Researcher: The target is an AB hydrolase-1 domain-containing protein from Rotaria sp. Silwood2.

Target sequence: MDSRAHGRSSSSSVNITYDLMTSDVVSLLDYLGFSKIHFVGWSDGGIIGLNLAMNYPDTLYSLFAFAAHYYSSGGNNAYMPPVFAAYFKRTQAEYEAFNPNKPYEIFLNDLLTMWANYPKWAKVDFEKIPSDLPVWIVAGDHEEVINREQTDTMAGWISQAGELILL

Starting nanobody, numbered sequentially along the chain: QVQLQESGGGLVQPGGSLRLSCAASGSLSGYDLTGWYRQVPGKERELVATIANDGRTFFADSARGRFTISRGNAKNTVYLQMNNLKPEDTAVYYCWSLKGFGPGGFTWGQGTQVTVSS

Folding the sequences together gives this model.
């Protein structure tokens, strides 16, 4: 999905935030004519999915949030398969091919800043998620991208949530 | 698991220089990006400088032209050379490394205080 940060050809003055990316998803659904969807998100996508569940719950039949976290300092001890690790090496050229009017350095700096500071959710934010919305909080048993404390905490804060640990 | 330890912070007069070091417990060659944030208490973390594994460097506007970032020969150390320091550079400076694409790939250091005052 192409967000304002990833696909905009206009001025680079708009900052990347999870709230902005979430509102872009809602706008896309409205444009395509979908009122409600099953959402599966990975990493940032999982965080966006949680933001949808909190702030636009009527857009969701269900949420599957993989490798998400509730607080920006939750990622530690990361090991990524080599295919994911190569992604940054190619991202500048790919970004510039699709976004000739926004400097890659500004995009990267904005993204790193968002990751360093957000989300900053507490239990009260998760209480906004309707109890009848099916939610799955998913991580690997030895997840190197997300601290297991993050997954356990979110699953505990969302009373109806299932917690799925993949081996 | 790579652990990061910063050093080189301290008190310096305006216009002075400091060199911060970030020592990793192992090789950083498996990490895509390494860099520095700074934080004043009660404020958001501010990105300062980033170095990619392939040597490309990126800077926040506040740092560009005054700071440089480099790797040590053994690829387990990253340096932030800070020149022409100003009072607004006062902050705790944190080293970080990022493996892969996503917010969960960060490893953070403990931070080192930099104070710029007359």

Modeller: Nothing here is measured; all structures and effects on binding are a model's predictions.

Researcher: What impact do the binder changes F58Y in CDR2 and L98K, K99I and G100N in CDR3 have together?

Modeller: Predicted binding strength increases. Y58 keeps the ring's packing on target Y104, E105 and L108 and adds a hydrogen bond to Q92. K98 trades target F88 for L112 while keeping W115, and N100 reaches target V145. I99 retains target M80 but leaves A78 and Y79. No single change can take the credit, and all four enter the baseline.

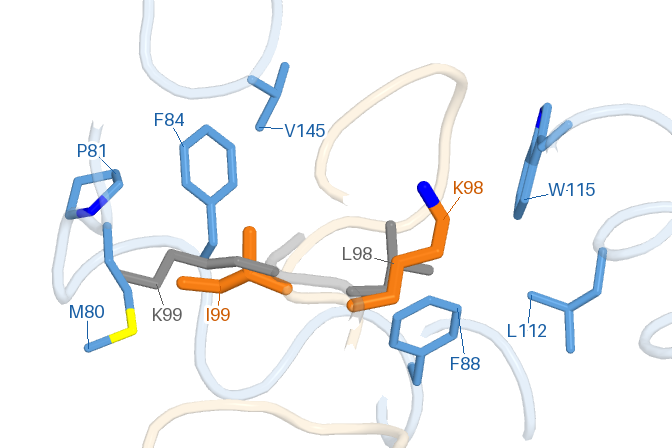
Binder changes K99I and L98K near target M80, F88, L112 and W115, with old side chains gray, new ones orange and target residues blue. These views use one predicted model apiece and draw its polar contacts as dashes; the description keeps to bonds found in a majority of the models.

Researcher: Does I99S strengthen binding?

Modeller: No, predicted binding stays about the same. Serine still touches target M80, so a large hydrophobic side chain seems unnecessary here. The baseline keeps I99.

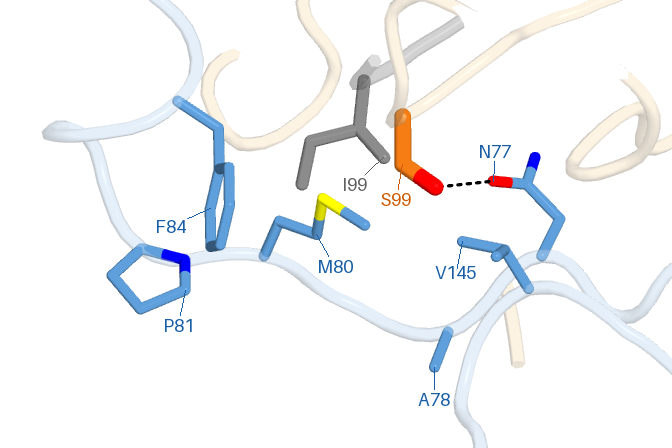
Binder change I99S beside target M80 and V145.

Researcher: Is binding preserved, improved or reduced with G105L in CDR3?

Modeller: Reduced, the model predicts. The glycine's backbone hydrogen-bonds to that of target V145. Leucine instead packs against target N76 and V145, and neighbouring contacts shift. The loop may need glycine's small size or flexibility, so G105 stays.

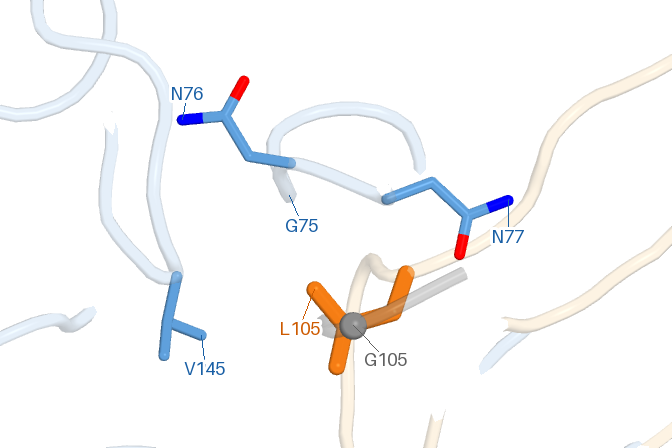
Binder change G105L among target G75, N76, N77 and V145.

Researcher: What does D32N in CDR1 do?

Modeller: Predicted binding is essentially unaffected. Asparagine keeps aspartate's contact with target F88 and adds M80. It removes the charge but remains polar, which may offer little to these hydrophobic neighbours. The baseline is unchanged.

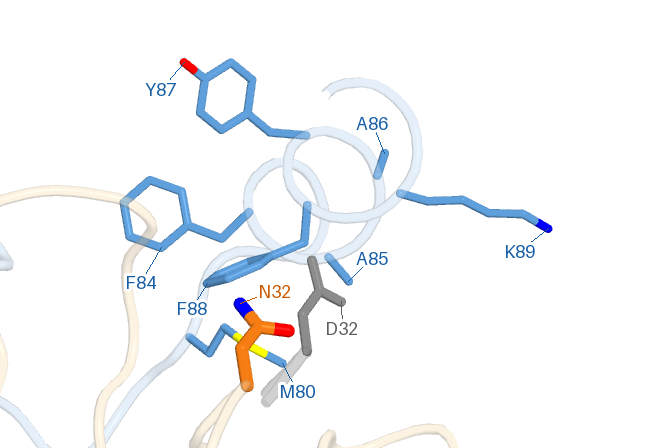
Binder change D32N near target M80 and F88.

Researcher: Does Y58Q make binding stronger?

Modeller: No, it is predicted to get weaker. Tyrosine lies against target Y104, E105 and L108 and hydrogen-bonds to Q92, whereas glutamine keeps only E105. A flexible amide probably cannot cover this helical surface as a broad ring does. Y58 stays.

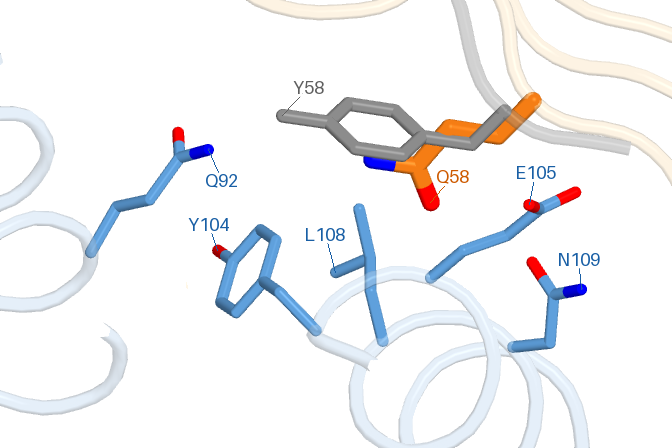
Binder change Y58Q facing target Q92, Y104, E105 and L108.

Researcher: How does binding fare with Y31N and D32P in CDR1, plus F101T and G102P in CDR3?

Modeller: It is greatly reduced in the prediction, and the variant has no reliable bound position. Baseline F101 nestles among target Y87, F88, T91, F107, L111 and W115, a largely hydrophobic cluster that threonine would struggle to fill. The prolines could also distort both loops. These causes cannot be separated, and nothing is kept.

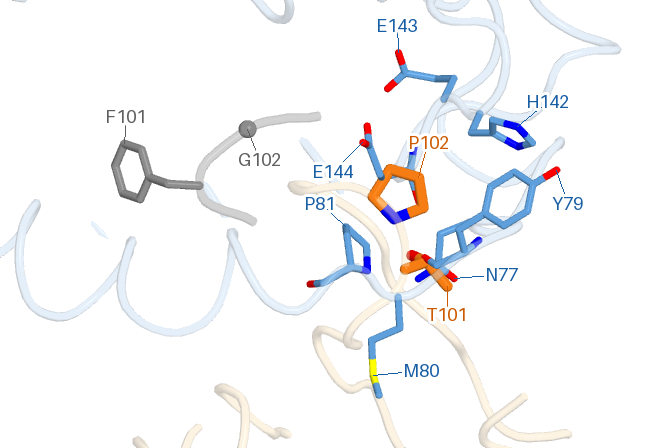
Binder changes F101T and G102P, overlaid on the baseline pose, with target N77, Y79, M80 and E144.

Researcher: What is the impact of D32L?

Modeller: Predicted binding strength increases. Where aspartate rests on target F88, leucine packs against M80, A85 and F88. Since asparagine made little difference, the gain probably comes from hydrophobic packing more than from losing the charge. It comes even though binder G105 loses its hydrogen bond to target V145. L32 joins the baseline.

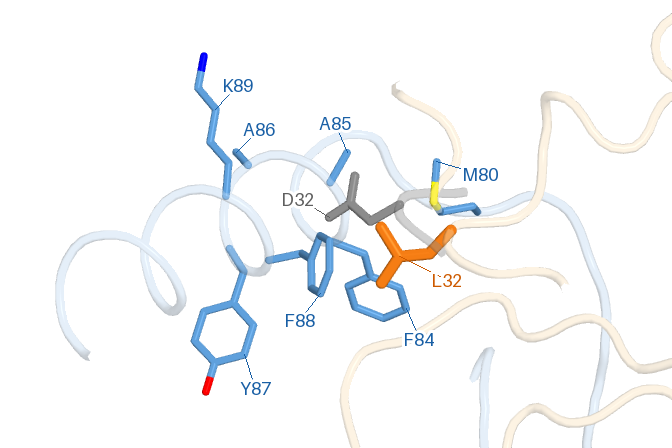
Binder change D32L against target M80, A85 and F88.

Researcher: Do Y58E and G102R together strengthen binding?

Modeller: No, predicted binding gets much weaker, and the model cannot place the binder with confidence. Glutamate removes the ring and would put a negative charge near target E105. Arginine adds bulk where glycine only grazes target W115. Either could be responsible, and both are dropped.

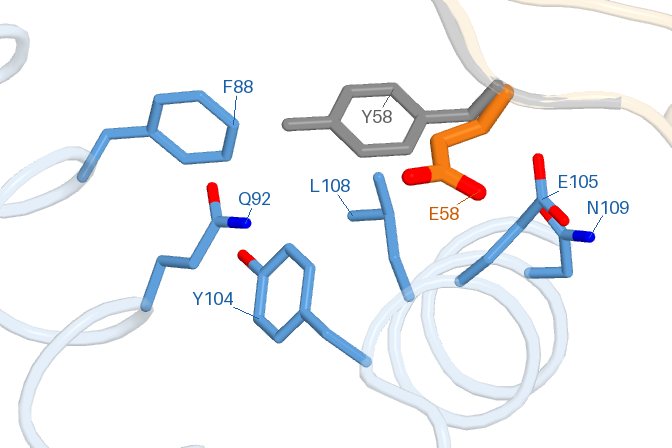
Binder change Y58E, overlaid on the baseline pose, near target Q92, Y104, E105 and L108.

Researcher: Is binding preserved, improved or reduced after G30S in CDR1 and P103E in CDR3?

Modeller: Sharply reduced, by prediction, with no dependable pose. G30 only brushes target Y79 and M80, but P103 fits against target S43, D44, I47, H69 and W115. Glutamate there might repel D44 and loosen the loop, though G30S may contribute too. The baseline stands.

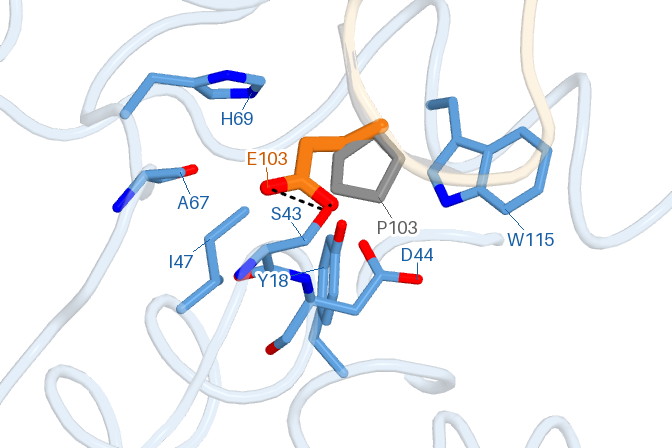
Binder change P103E among target S43, D44, I47, H69 and W115.

Researcher: What effect does N53D in CDR2 have?

Modeller: Predicted binding strength decreases. Asparagine skims target M80 and A85, while aspartate has no lasting contact. Binder I99 also trades target V145 for Y79. These small shifts do not clearly explain the loss. N53 stays.

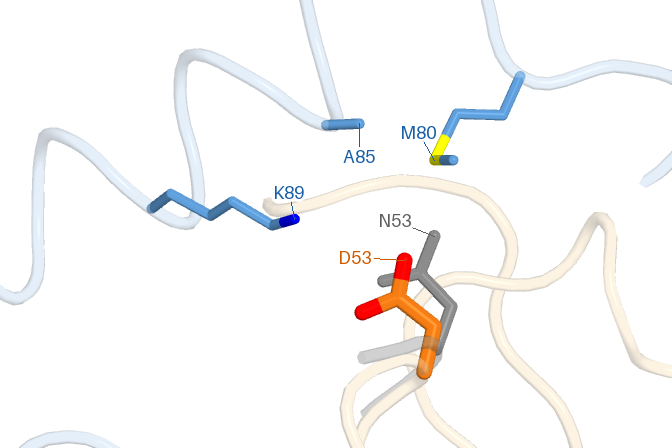
Binder change N53D near target M80, A85 and K89.

Researcher: Does pairing P103M with G104P in CDR3 strengthen binding?

Modeller: No, predicted binding is far weaker, and no convincing complex emerges. The proline lodged by target H69 and W115 is gone. Another replaces a glycine lying lightly against target H69, V145 and I146. Moving that backbone constraint plausibly reshapes the turn. Neither change is kept.

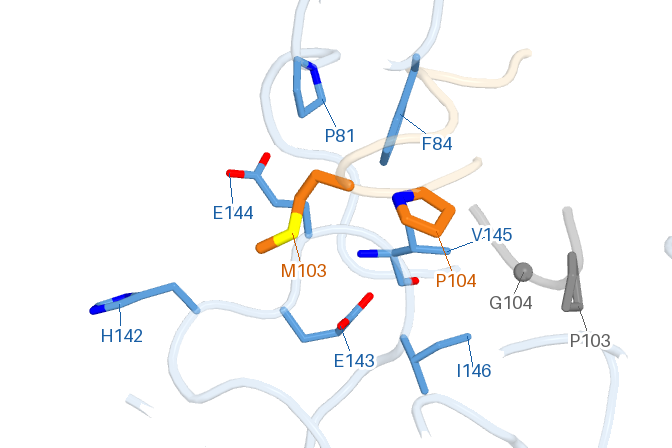
Binder changes P103M and G104P, overlaid on the baseline pose, near target E144, V145 and I146.

Researcher: Do Y58F and I99K, which restore the starting residues, preserve, improve or reduce binding?

Modeller: They are predicted to reduce it. F58 keeps the ring packing but cannot hydrogen-bond to target Q92. K99 leaves target V145, spreads along N77 to M80 and regains its bond to the A78 backbone, while binder K98 loses target W115. Extra contacts along that target loop apparently do not compensate, but which change costs more is unknown. Y58 and I99 remain.

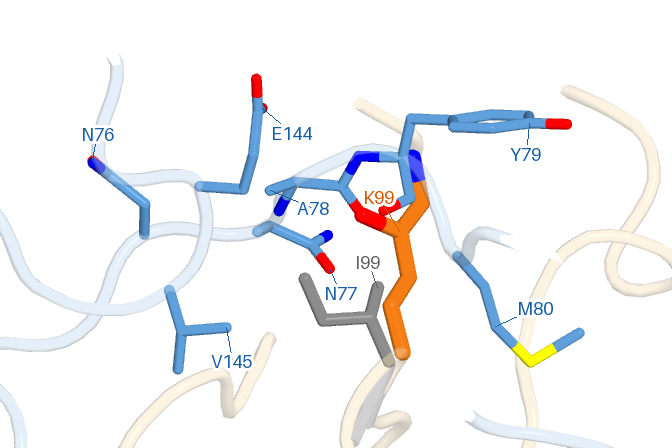
Binder change I99K along target N77, A78, Y79 and M80.

Researcher: What is the impact of L28I in CDR1?

Modeller: Predicted binding is about the same. Neither residue contacts the target consistently, and their chemistry is similar. L28 stays.

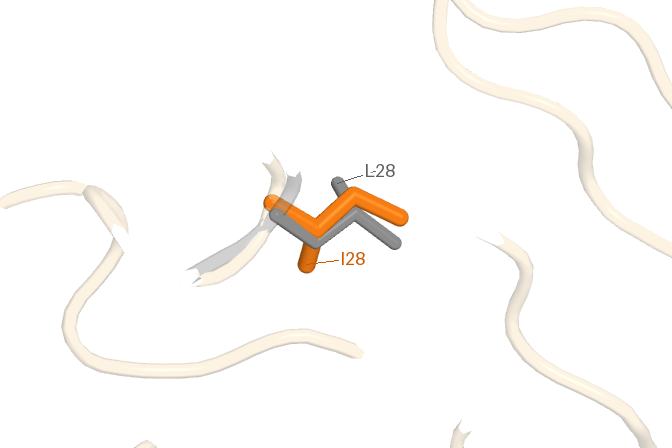
Binder change L28I, with no target residue close enough to draw.

Researcher: Is binding stronger with R56L and F59N in CDR2, plus N100A and F106T in CDR3?

Modeller: No, it is predicted to be much weaker. L56 loses arginine's hydrogen bond to target Q92, and N59 loses the backbone bonds to target E105 and N109. A100 keeps target F84 but not V145. T106 gives up packing on target W115 and A116 and a backbone bond to N77. The losses probably add up, though their shares are unknown. None is carried forward.

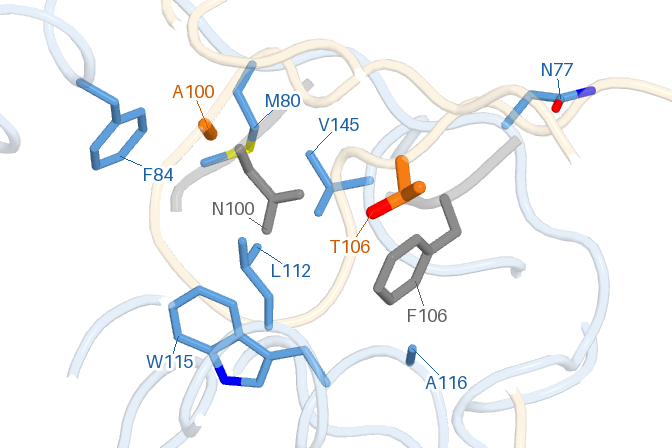
Binder changes F106T and N100A near target N77, F84, W115, A116 and V145.

Researcher: Is binding preserved, improved or reduced following G30S, Y58G, F106R and T107D?

Modeller: Greatly reduced, according to the model, which finds no trustworthy pose. The variant removes the binder rings lying on target Y104 and L108 and on W115 and A116. It also replaces T107, which hydrogen-bonds to target N77. Lost aromatic packing is a plausible cause, but no change is isolated. The baseline holds.

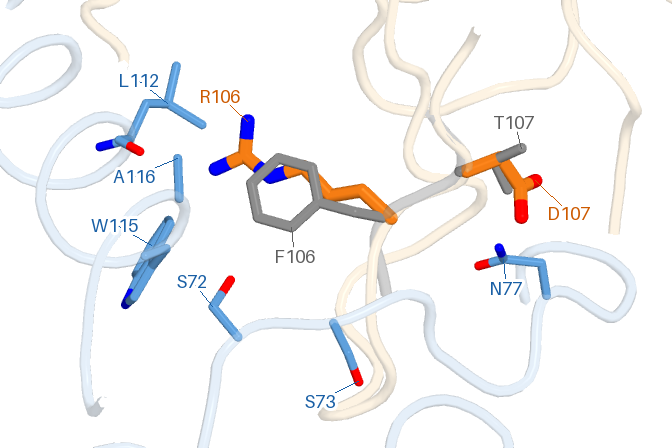
Binder changes F106R and T107D, overlaid on the baseline pose, near target N77, W115 and A116.

Researcher: What impact do Y31F and T34M in CDR1 have?

Modeller: Predicted binding strength increases. Y31 grazes target N77, A78 and M80, and F31 only M80. Position 34 has no stable target contact before or after. Elsewhere, binder Q1 and V2 settle against target N76 and A78, and G105 gains a backbone hydrogen bond to target N77. The effect may be indirect, through loop positioning, and belongs to the pair. Both enter the baseline.

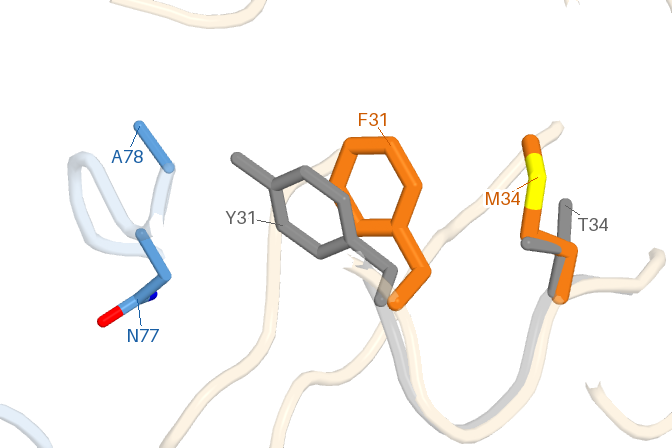
Binder changes Y31F and T34M, with target N77 and A78.

Researcher: Which design is best overall?

Modeller: That last variant, which carries Y31F, D32L, T34M, F58Y, L98K, K99I and G100N. It is predicted to bind far better than the start, with a confidently modelled interface.

Final sequence: QVQLQESGGGLVQPGGSLRLSCAASGSLSGFLLMGWYRQVPGKERELVATIANDGRTYFADSARGRFTISRGNAKNTVYLQMNNLKPEDTAVYYCWSKINFGPGGFTWGQGTQVTVSS

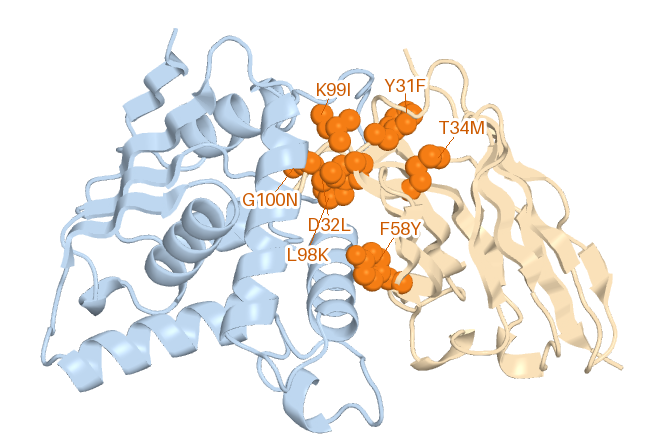
The final complex, with the target pale blue, the binder pale orange and side chains that differ from the start as orange spheres.

Researcher: What does this target want from a binder?

Modeller: The predictions favor hydrophobic coverage of its helices. Binder L32 suits target M80, A85 and F88. Binder position 58 favors a ring over target Y104, E105 and L108, although tyrosine's hydrogen bond to Q92 is absent from the final model. In CDR3, F101 meets target Y87, F88, L111 and W115, P103 sits by D44 and H69, and F106 covers W115 and A116. Those three binder residues look worth keeping, though each was changed only alongside others.

Binder Y37, L47 and W96 pack around target L112. Polar anchors include binder R56 with target Q92, R64 with E105, and the F59 backbone with E105 and N109. These are present from the start, and none is tested alone.

Binder position 99 tolerates serine, and 28 tolerates isoleucine. The predictions argue against leucine at binder 105, aspartate at 53 and losing the ring at 58. More tentatively, they discourage new prolines or charges in the CDR3 stretch from 101 to 104.